# Reading the interface of a minibinder for phosphoglycolate phosphatase

A proline sits where a loop of the target runs into a helix, offering a small, rigid, nonpolar ring to any approaching partner. The target is phosphoglycolate phosphatase from Gammaproteobacteria, and the partner is a helical minibinder of 67 residues.

Target sequence: MLSKPSAVLFDLDGTLIDTADDLAACLNRLLAEESLAHLPHALIRTQVSNGANAMIKLAFGHDLDEQLALSYRNRLLQHYAENIAQHSCWFDGLEAFTHKLKQTGIPWGIVTNKPRLYTDLLLNAMGIDQQVDVVVCPDDLGVAKPDPRPLLHACTQVQADPANAVYVGDHIRDIQAGRAAGMRTVAAAYGYIEAEDNIQLWQADHIVQHGAELTALITP

Starting binder sequence: MTRREIEIHQVRILIKFIRRLKRKLAIDPNDRPVQAELRQALAGLAGLRRAFPGLDHDEYYREVFAQ

The predicted pose of the binder on its target:
Amino acid sequence: MLSKPSAVLFDLDGTLIDTADDLAACLNRLLAEESLAHLPHALIRTQVSNGANAMIKLAFGHDLDEQLALSYRNRLLQHYAENIAQHSCWFDGLEAFTHKLKQTGIPWGIVTNKPRLYTDLLLNAMGIDQQVDVVVCPDDLGVAKPDPRPLLHACTQVQADPANAVYVGDHIRDIQAGRAAGMRTVAAAYGYIEAEDNIQLWQADHIVQHGAELTALITP
Amino acid sequence: MTRREIEIHQVRILIKFIRRLKRKLAIDPNDRPVQAELRQALAGLAGLRRAFPGLDHDEYYREVFAQ
């Protein structure tokens, strides 16, 4: 139980917002443009937290010519930008939890490795930009998780002591960043967990199987 | 990297994914979402087999379907 935190910060994709179906649809559109077969959404889902380059490697292989891989990445992201938030939704329980945080005066924020452009498009389309207290993207500081600096920056912006703040994320890099920032850590087992990963080995302070568990875990 | 190399790559990742789904169903045979994912993945692989006539000789394909 994590009582009266100074702030609660979340990873975006795979933790707060389920973006996998939008990204999978965009990757499959790219594949179809190349007259290649679609990949199952559940397979693509495993790579969403690793970013566009990982999704291109998944679809086209690791030996793709560097210039062609960049072209595919740009086309994937263009499709995503043009079709933002078509299927994206809050993970179950997360919207209600953020409303509770606001009602009780606990600031909450997003710290993501998603580039600023696509983060803003997503949050604006979902109206989340009007609700969140801070958003930090890798472009903002020139560093990304597992570096703790994005988390420390977010805490500073909301005047939160990191030692009493919570970070929630669905990848080992999130737990590494949170621990290095001196924060309490929660691993979101409901997120985009790779098949070979063992979440028990991440050394998170807590693991939740469903977003709805956060309300009981993190109390005002 | 050739078009054919990409197609072989897609087959291999799909076969690996199918193996993962079969392992999940060995633990919980009544997992309906996983059952549906497996049917979809097998249909995708069958589609690739029709479009890619040499697929039956690929060692990874044989490993999945020799069982």

All structures and outcomes here are computed predictions, and none has been confirmed by experiment. Each variant is made from, and compared with, the best design so far, called the reference.

## Helix 2 and the following loop

Binder Glu37, in helix 2, rests against target Ala42. Does Glu37Ala improve recognition of the target?

Result: Yes, predicted recognition improves, and this variant becomes the reference. The alanine only grazes target Ala42, which binder Gln40 now contacts. Binder Gln10 moves its hydrogen bond from the backbone of target Ala37 to that of Ala59, and binder Met1 leaves target Phe60 and Leu64. Removing a charge beside a nonpolar residue may help, as may these rearrangements.

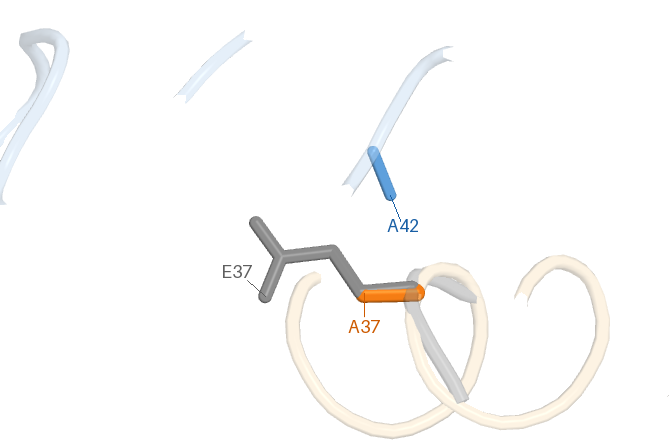
Glu37Ala near target Ala42, with the old binder laid onto the new pose, the old side chain gray, the new one orange and the target blue. Dashes in these pictures mark polar contacts in a single prediction; some don't hold up in repeat predictions, and the text doesn't count them.

Binder Phe52 lies in a loop, against target Leu36 and Ala37. Is the Phe52Tyr variant a better binder than the reference?

Result: Yes, it is predicted to be the better binder, and the mutation is carried forward. Tyrosine keeps the ring contacts and adds a hydrogen bond to the backbone of target Ala37. That bond probably explains the gain, which comes despite binder Arg3 losing its packing against target Ser35.

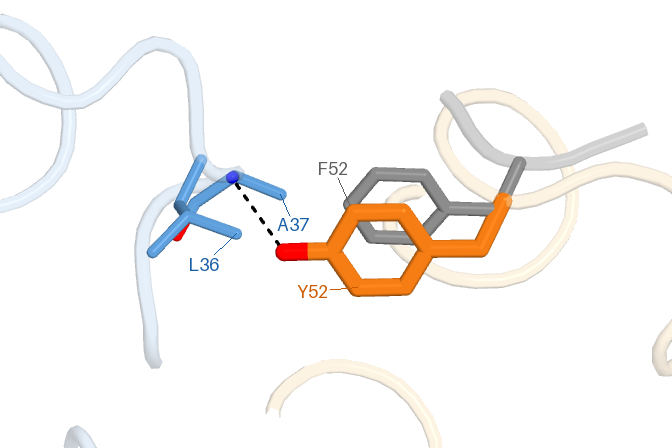
Phe52Tyr beside target Leu36 and Ala37.

## Across the helical bundle

Binder Ile13, in helix 1, touches target Leu43 and Leu58. Is complex formation favoured or disfavoured by Ile13Thr?

Result: Neither; predicted formation is essentially unaffected, and the reference stands. Threonine still reaches target Leu43 but loses Leu58, and a salt bridge between binder Arg20 and target Glu196 disappears. The full hydrophobic bulk of isoleucine seems dispensable here.

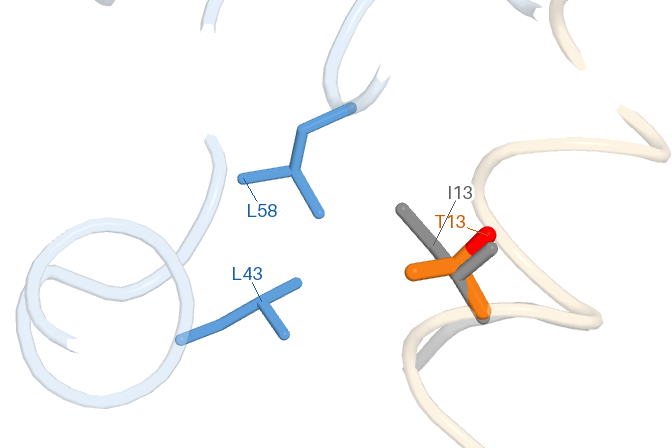
Ile13Thr with target Leu43 and Leu58.

Binder Gln40, in helix 2, lies against target Ala42 and hydrogen-bonds to its backbone. What would you predict for complex formation with Gln40Trp?

Result: Complex formation is predicted to be disfavoured, so glutamine stays. Tryptophan loses the hold on target Ala42 and merely brushes target Pro40. A bulky ring apparently cannot replace a flexible side chain whose polar tip reaches the backbone.

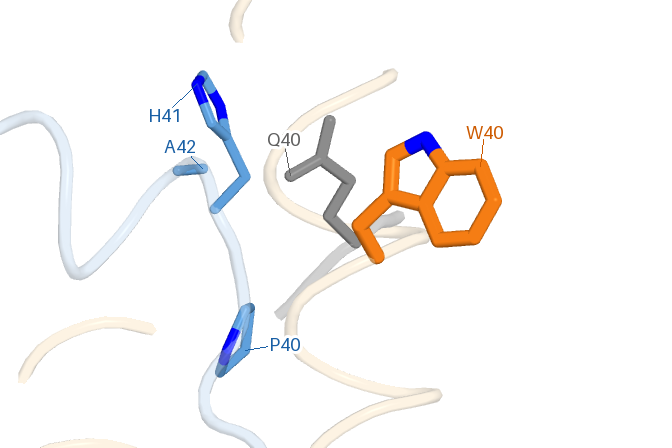
Gln40Trp with target Pro40, His41 and Ala42.

Binder Lys24, late in helix 1, contacts target Ala195. What happens to affinity when Lys24Met is introduced?

Result: Predicted affinity holds steady, and lysine is retained. Methionine makes no lasting contact with the target, suggesting that neither the charge nor the touch on target Ala195 contributes much.

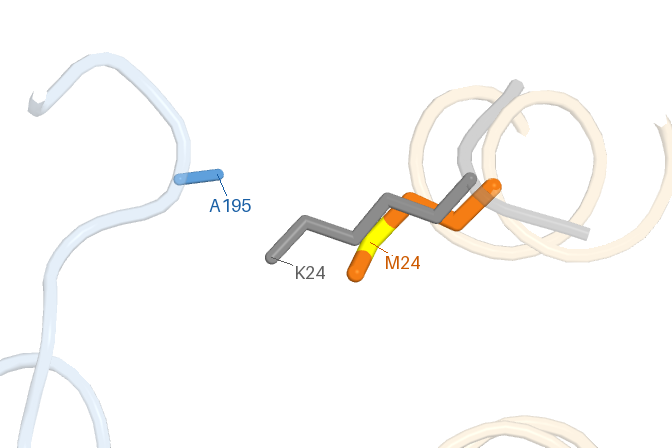
Lys24Met near target Ala195.

Binder Glu59, in helix 3, has no persistent contact with the target. Is Glu59Arg a good or a bad idea for binding?

Result: A good idea; computed affinity rises, and the variant becomes the reference. Arginine has no persistent contact either, so the contacts do not explain the gain. Reversing the charge might alter longer-range electrostatics or the binder's own fold.

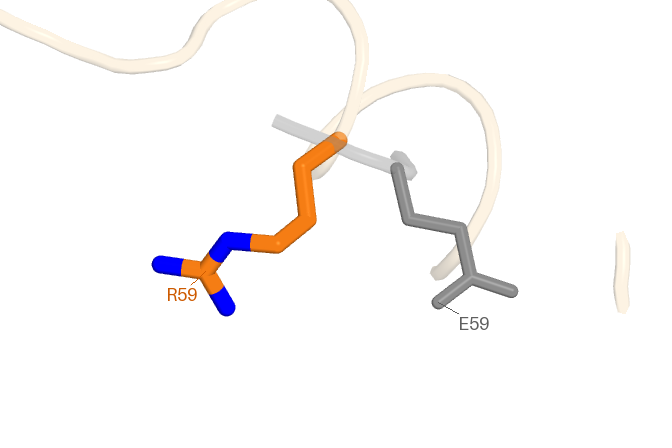
Glu59Arg, with no target residue close enough to be drawn.

## Helix 1 and the binder loop

Binder Phe17, in helix 1, lies against target Ala42, Leu43, Thr46 and Ala195. Does Phe17Asn improve recognition of the target?

Result: No, predicted recognition worsens, and phenylalanine stays. Asparagine reaches only target Leu43, and binder Gln40 loses its packing against target Ala42. A short polar side chain probably covers too little of this largely nonpolar patch.

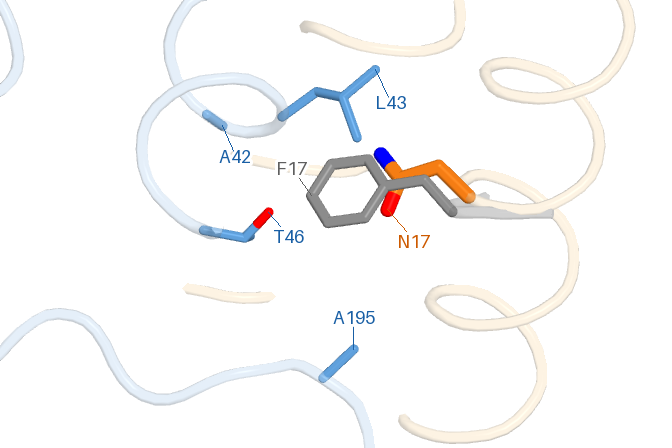
Phe17Asn with target Ala42, Leu43, Thr46 and Ala195.

Binder Leu14, about a helical turn earlier, meets the ring of target Pro40. Would the Leu14Phe variant bind better than the reference?

Result: No, it is predicted to be a far poorer binder and is set aside. Phenylalanine touches target Leu39 as well as Pro40, but its neighbours shift. Binder Gln10 leaves target Leu39 and switches its backbone partner from target Ala59 to Ala37, while binder Phe17 loses target Thr46. New contacts from binder Met1 to target Leu64 and binder Ile13 to target Leu39 do not compensate. The larger ring may crowd the site and disturb the surrounding fit.

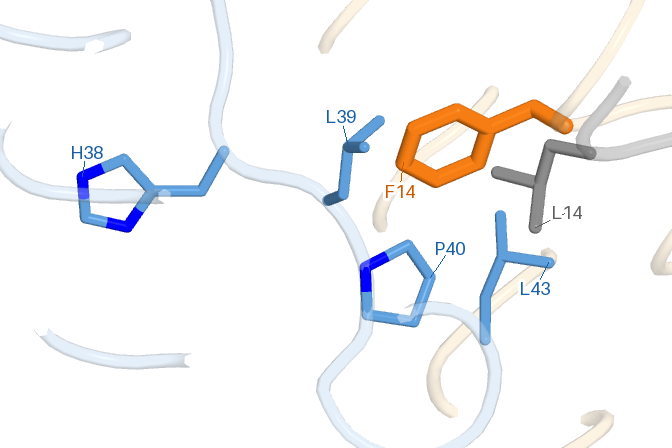
Leu14Phe with target His38, Leu39, Pro40 and Leu43.

Binder Arg20, in helix 1, touches target Ala195 and Glu196 and hydrogen-bonds to the Ala195 backbone. Does Arg20Lys favour or disfavour complex formation?

Result: Neither; modelled formation is about the same, and arginine remains. Lysine keeps the contact with target Ala195 and forms a salt bridge with Glu196, which may offset the lost backbone bond.

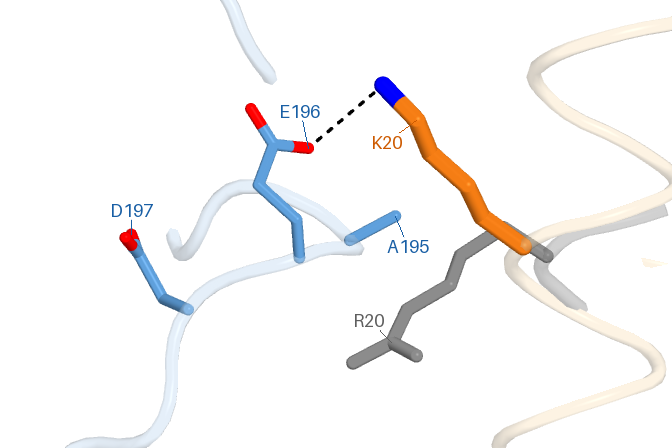
Arg20Lys with target Ala195, Glu196 and Asp197.

Binder Tyr52 covers target Leu36 and Ala37 from its loop and hydrogen-bonds to the latter's backbone. What outcome would you expect from Tyr52Val?

Result: Complex formation is predicted to be strongly disfavoured, and tyrosine is kept. Valine has no stable contact with the target, although binder Leu48 now touches target Ala37. The short side chain probably cannot span the gap, forfeiting both the ring packing and the hydrogen bond.

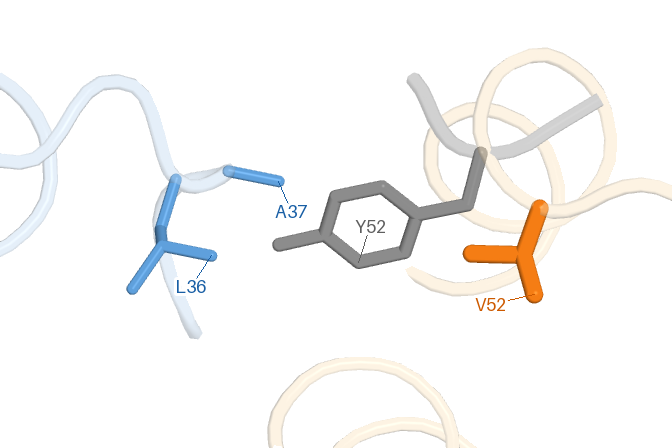
Tyr52Val beside target Leu36 and Ala37.

## Along helix 1

Binder Phe17 spans target Ala42, Leu43, Thr46 and Ala195. Is Phe17Trp a good or a bad idea for binding?

Result: Neither, really. Predicted binding holds steady, and the reference is unchanged. Tryptophan retains target Ala42 and Leu43 while losing Thr46 and Ala195. Taken with the asparagine variant, this suggests that aromatic cover over the target helix matters more than the exact ring.

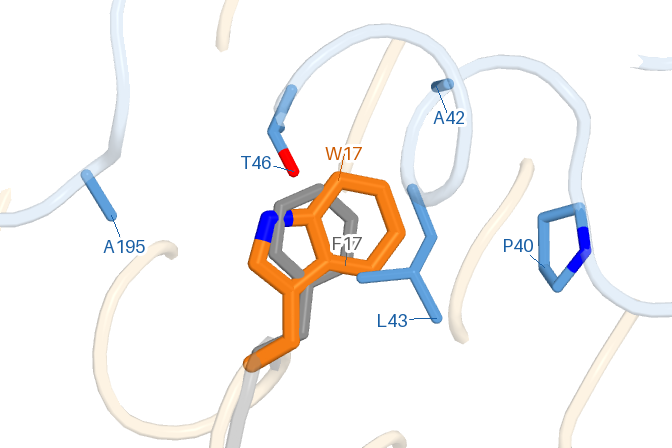
Phe17Trp with target Pro40, Ala42, Leu43, Thr46 and Ala195.

Binder Leu14 sits against target Pro40. What happens to affinity with Leu14Val?

Result: Computed affinity holds steady, and leucine stays. Valine still meets target Pro40, while binder Ile13 gains target Leu39 and binder His9 loses its bond to the backbone of target Lys57. The position seems to accept a smaller aliphatic group much more readily than a larger aromatic one.

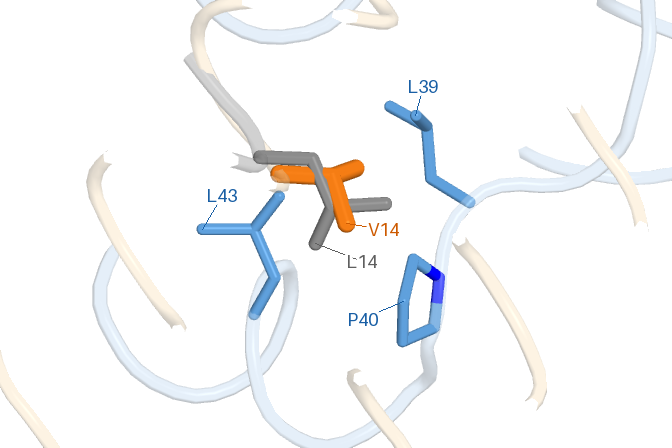
Leu14Val with target Leu39, Pro40 and Leu43.

In the present reference, binder Ile13 only skims target Leu43 and Leu58. Does Ile13Val improve recognition?

Result: No; predicted recognition is unaffected, and isoleucine remains. Valine makes the same faint contacts. As with threonine, trimming this side chain appears to cost little.

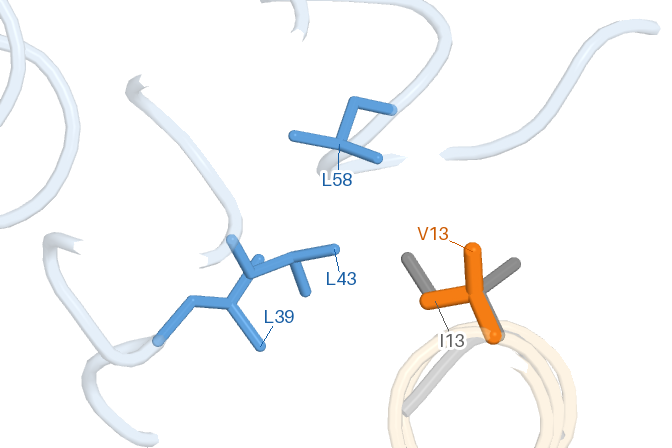
Ile13Val with target Leu39, Leu43 and Leu58.

Binder Ile6 nestles against target Leu36 and Phe60. Is the Ile6Val variant a better binder than the reference?

Result: No, they are predicted to be on par, so the mutation is not kept. Valine reaches the same target residues, and its branched nonpolar side chain is apparently enough for this hydrophobic spot.

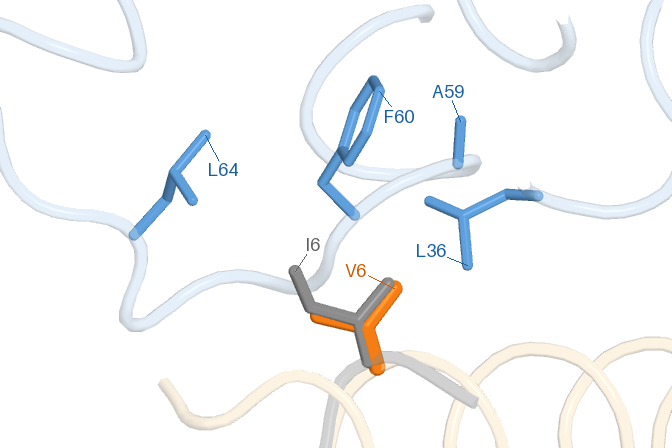
Ile6Val with target Leu36, Ala59, Phe60 and Leu64.

Binder Arg12 makes no sustained contact with the target. Is complex formation favoured or disfavoured by Arg12Val?

Result: Neither; formation is predicted to be unaffected, and arginine stays. Valine does not engage the target either, which probably explains why the change in charge and size is tolerated.

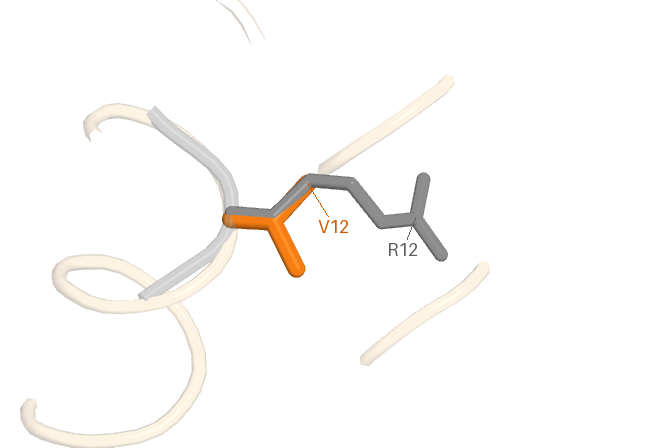
Arg12Val, with no target residue near enough to be drawn.

Binder Arg3, at the start of helix 1, touches target Leu36 and hydrogen-bonds to the backbones of target Glu34 and Ser35. What would you predict for Arg3Phe?

Result: It is predicted to leave complex formation unaffected, and the reference stands. Phenylalanine gives up the hydrogen bonds but lies against target Glu34 and Leu36. Ring packing may make up for the bonds, or they may contribute little.

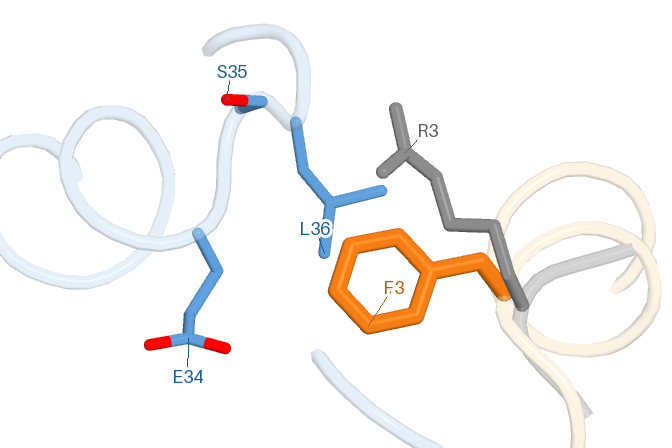
Arg3Phe with target Glu34, Ser35 and Leu36.

## Helix 2 opposite the target helix

Binder Gln40 contacts target Pro40 and Ala42 and hydrogen-bonds to the Ala42 backbone. Is Gln40Glu a good or a bad idea?

Result: Neither; expected binding holds steady, and glutamine is retained. Glutamate touches target Pro40 and His41 and bonds to the backbones of His41 and Ala42, while binder Lys24 loses target Ala195. Backbone NH groups are often free at the start of a helix, so the likely need is an oxygen acceptor, which glutamine and glutamate side chains offer and tryptophan's lacks.

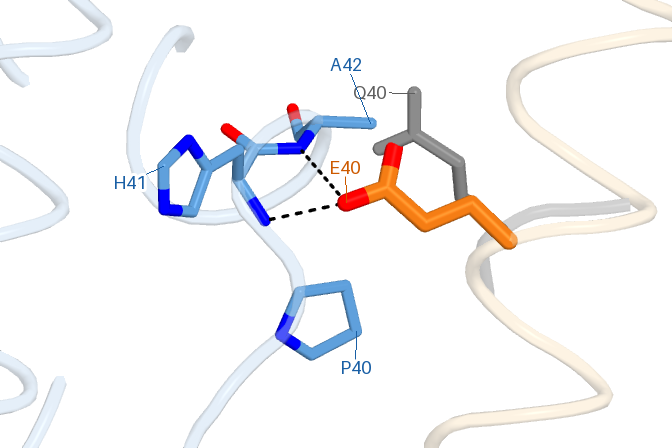
Gln40Glu with target Pro40, His41 and Ala42.

Binder Ala37 makes only glancing contact with target Ala42. What happens to affinity when Ala37Phe is introduced?

Result: Predicted affinity holds steady, and alanine stays. Phenylalanine reaches target Ala42 and Arg45 without evident benefit. Since small and large nonpolar residues fare alike, the earlier gain here more plausibly reflects removing glutamate's charge than reducing size.

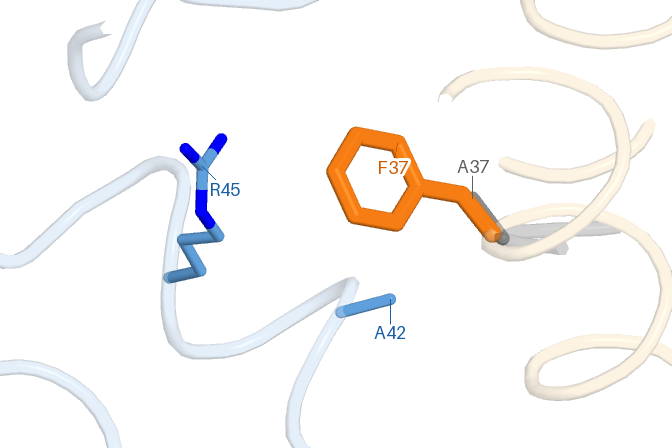
Binder mutation Ala37Phe with target Ala42 and Arg45.

## The whole interface

The best design overall carries Glu37Ala, Phe52Tyr and Glu59Arg. It ranks far above the start in predicted binding, and its interface is modelled with confidence.

Final binder sequence: MTRREIEIHQVRILIKFIRRLKRKLAIDPNDRPVQAALRQALAGLAGLRRAYPGLDHDRYYREVFAQ

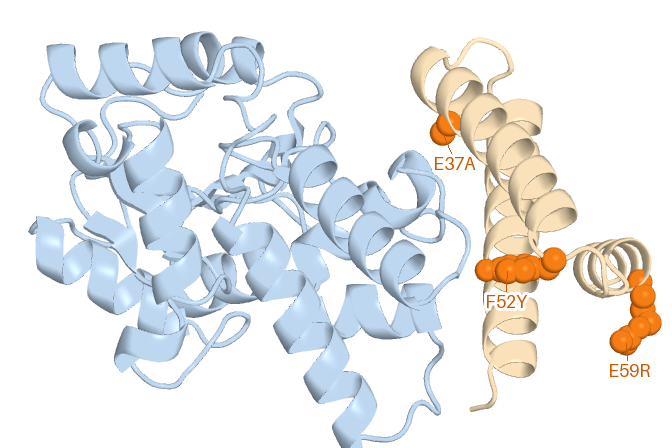
The final complex, with the target pale blue, the binder pale orange and the side chains that differ from the start as orange spheres.

## What the target wants from a binder

The predictions favour well-fitted nonpolar side chains combined with hydrogen bonds to the target's backbone. Binder position 52 does best with tyrosine, which covers target Leu36 and Ala37 and bonds to the backbone there. Binder position 17 favours phenylalanine or tryptophan over target Ala42 and Leu43, and position 14 favours leucine or valine against target Pro40. Binder position 40 suits glutamine or glutamate, either of which reaches the backbone of target Ala42.

Alanine or phenylalanine is preferred to glutamate at binder position 37, and arginine to glutamate at 59, the latter without a direct contact to explain it. Binder positions 3, 6, 12, 13, 20 and 24 tolerate the individual mutations tried. Binder His9 and Gln10 also bond to the target's backbone, but their importance is untested.

The predictions argue most strongly against phenylalanine at binder position 14 and a short side chain such as valine at 52. They also disfavour a small polar residue such as asparagine at 17 and the bulky ring of tryptophan at 40.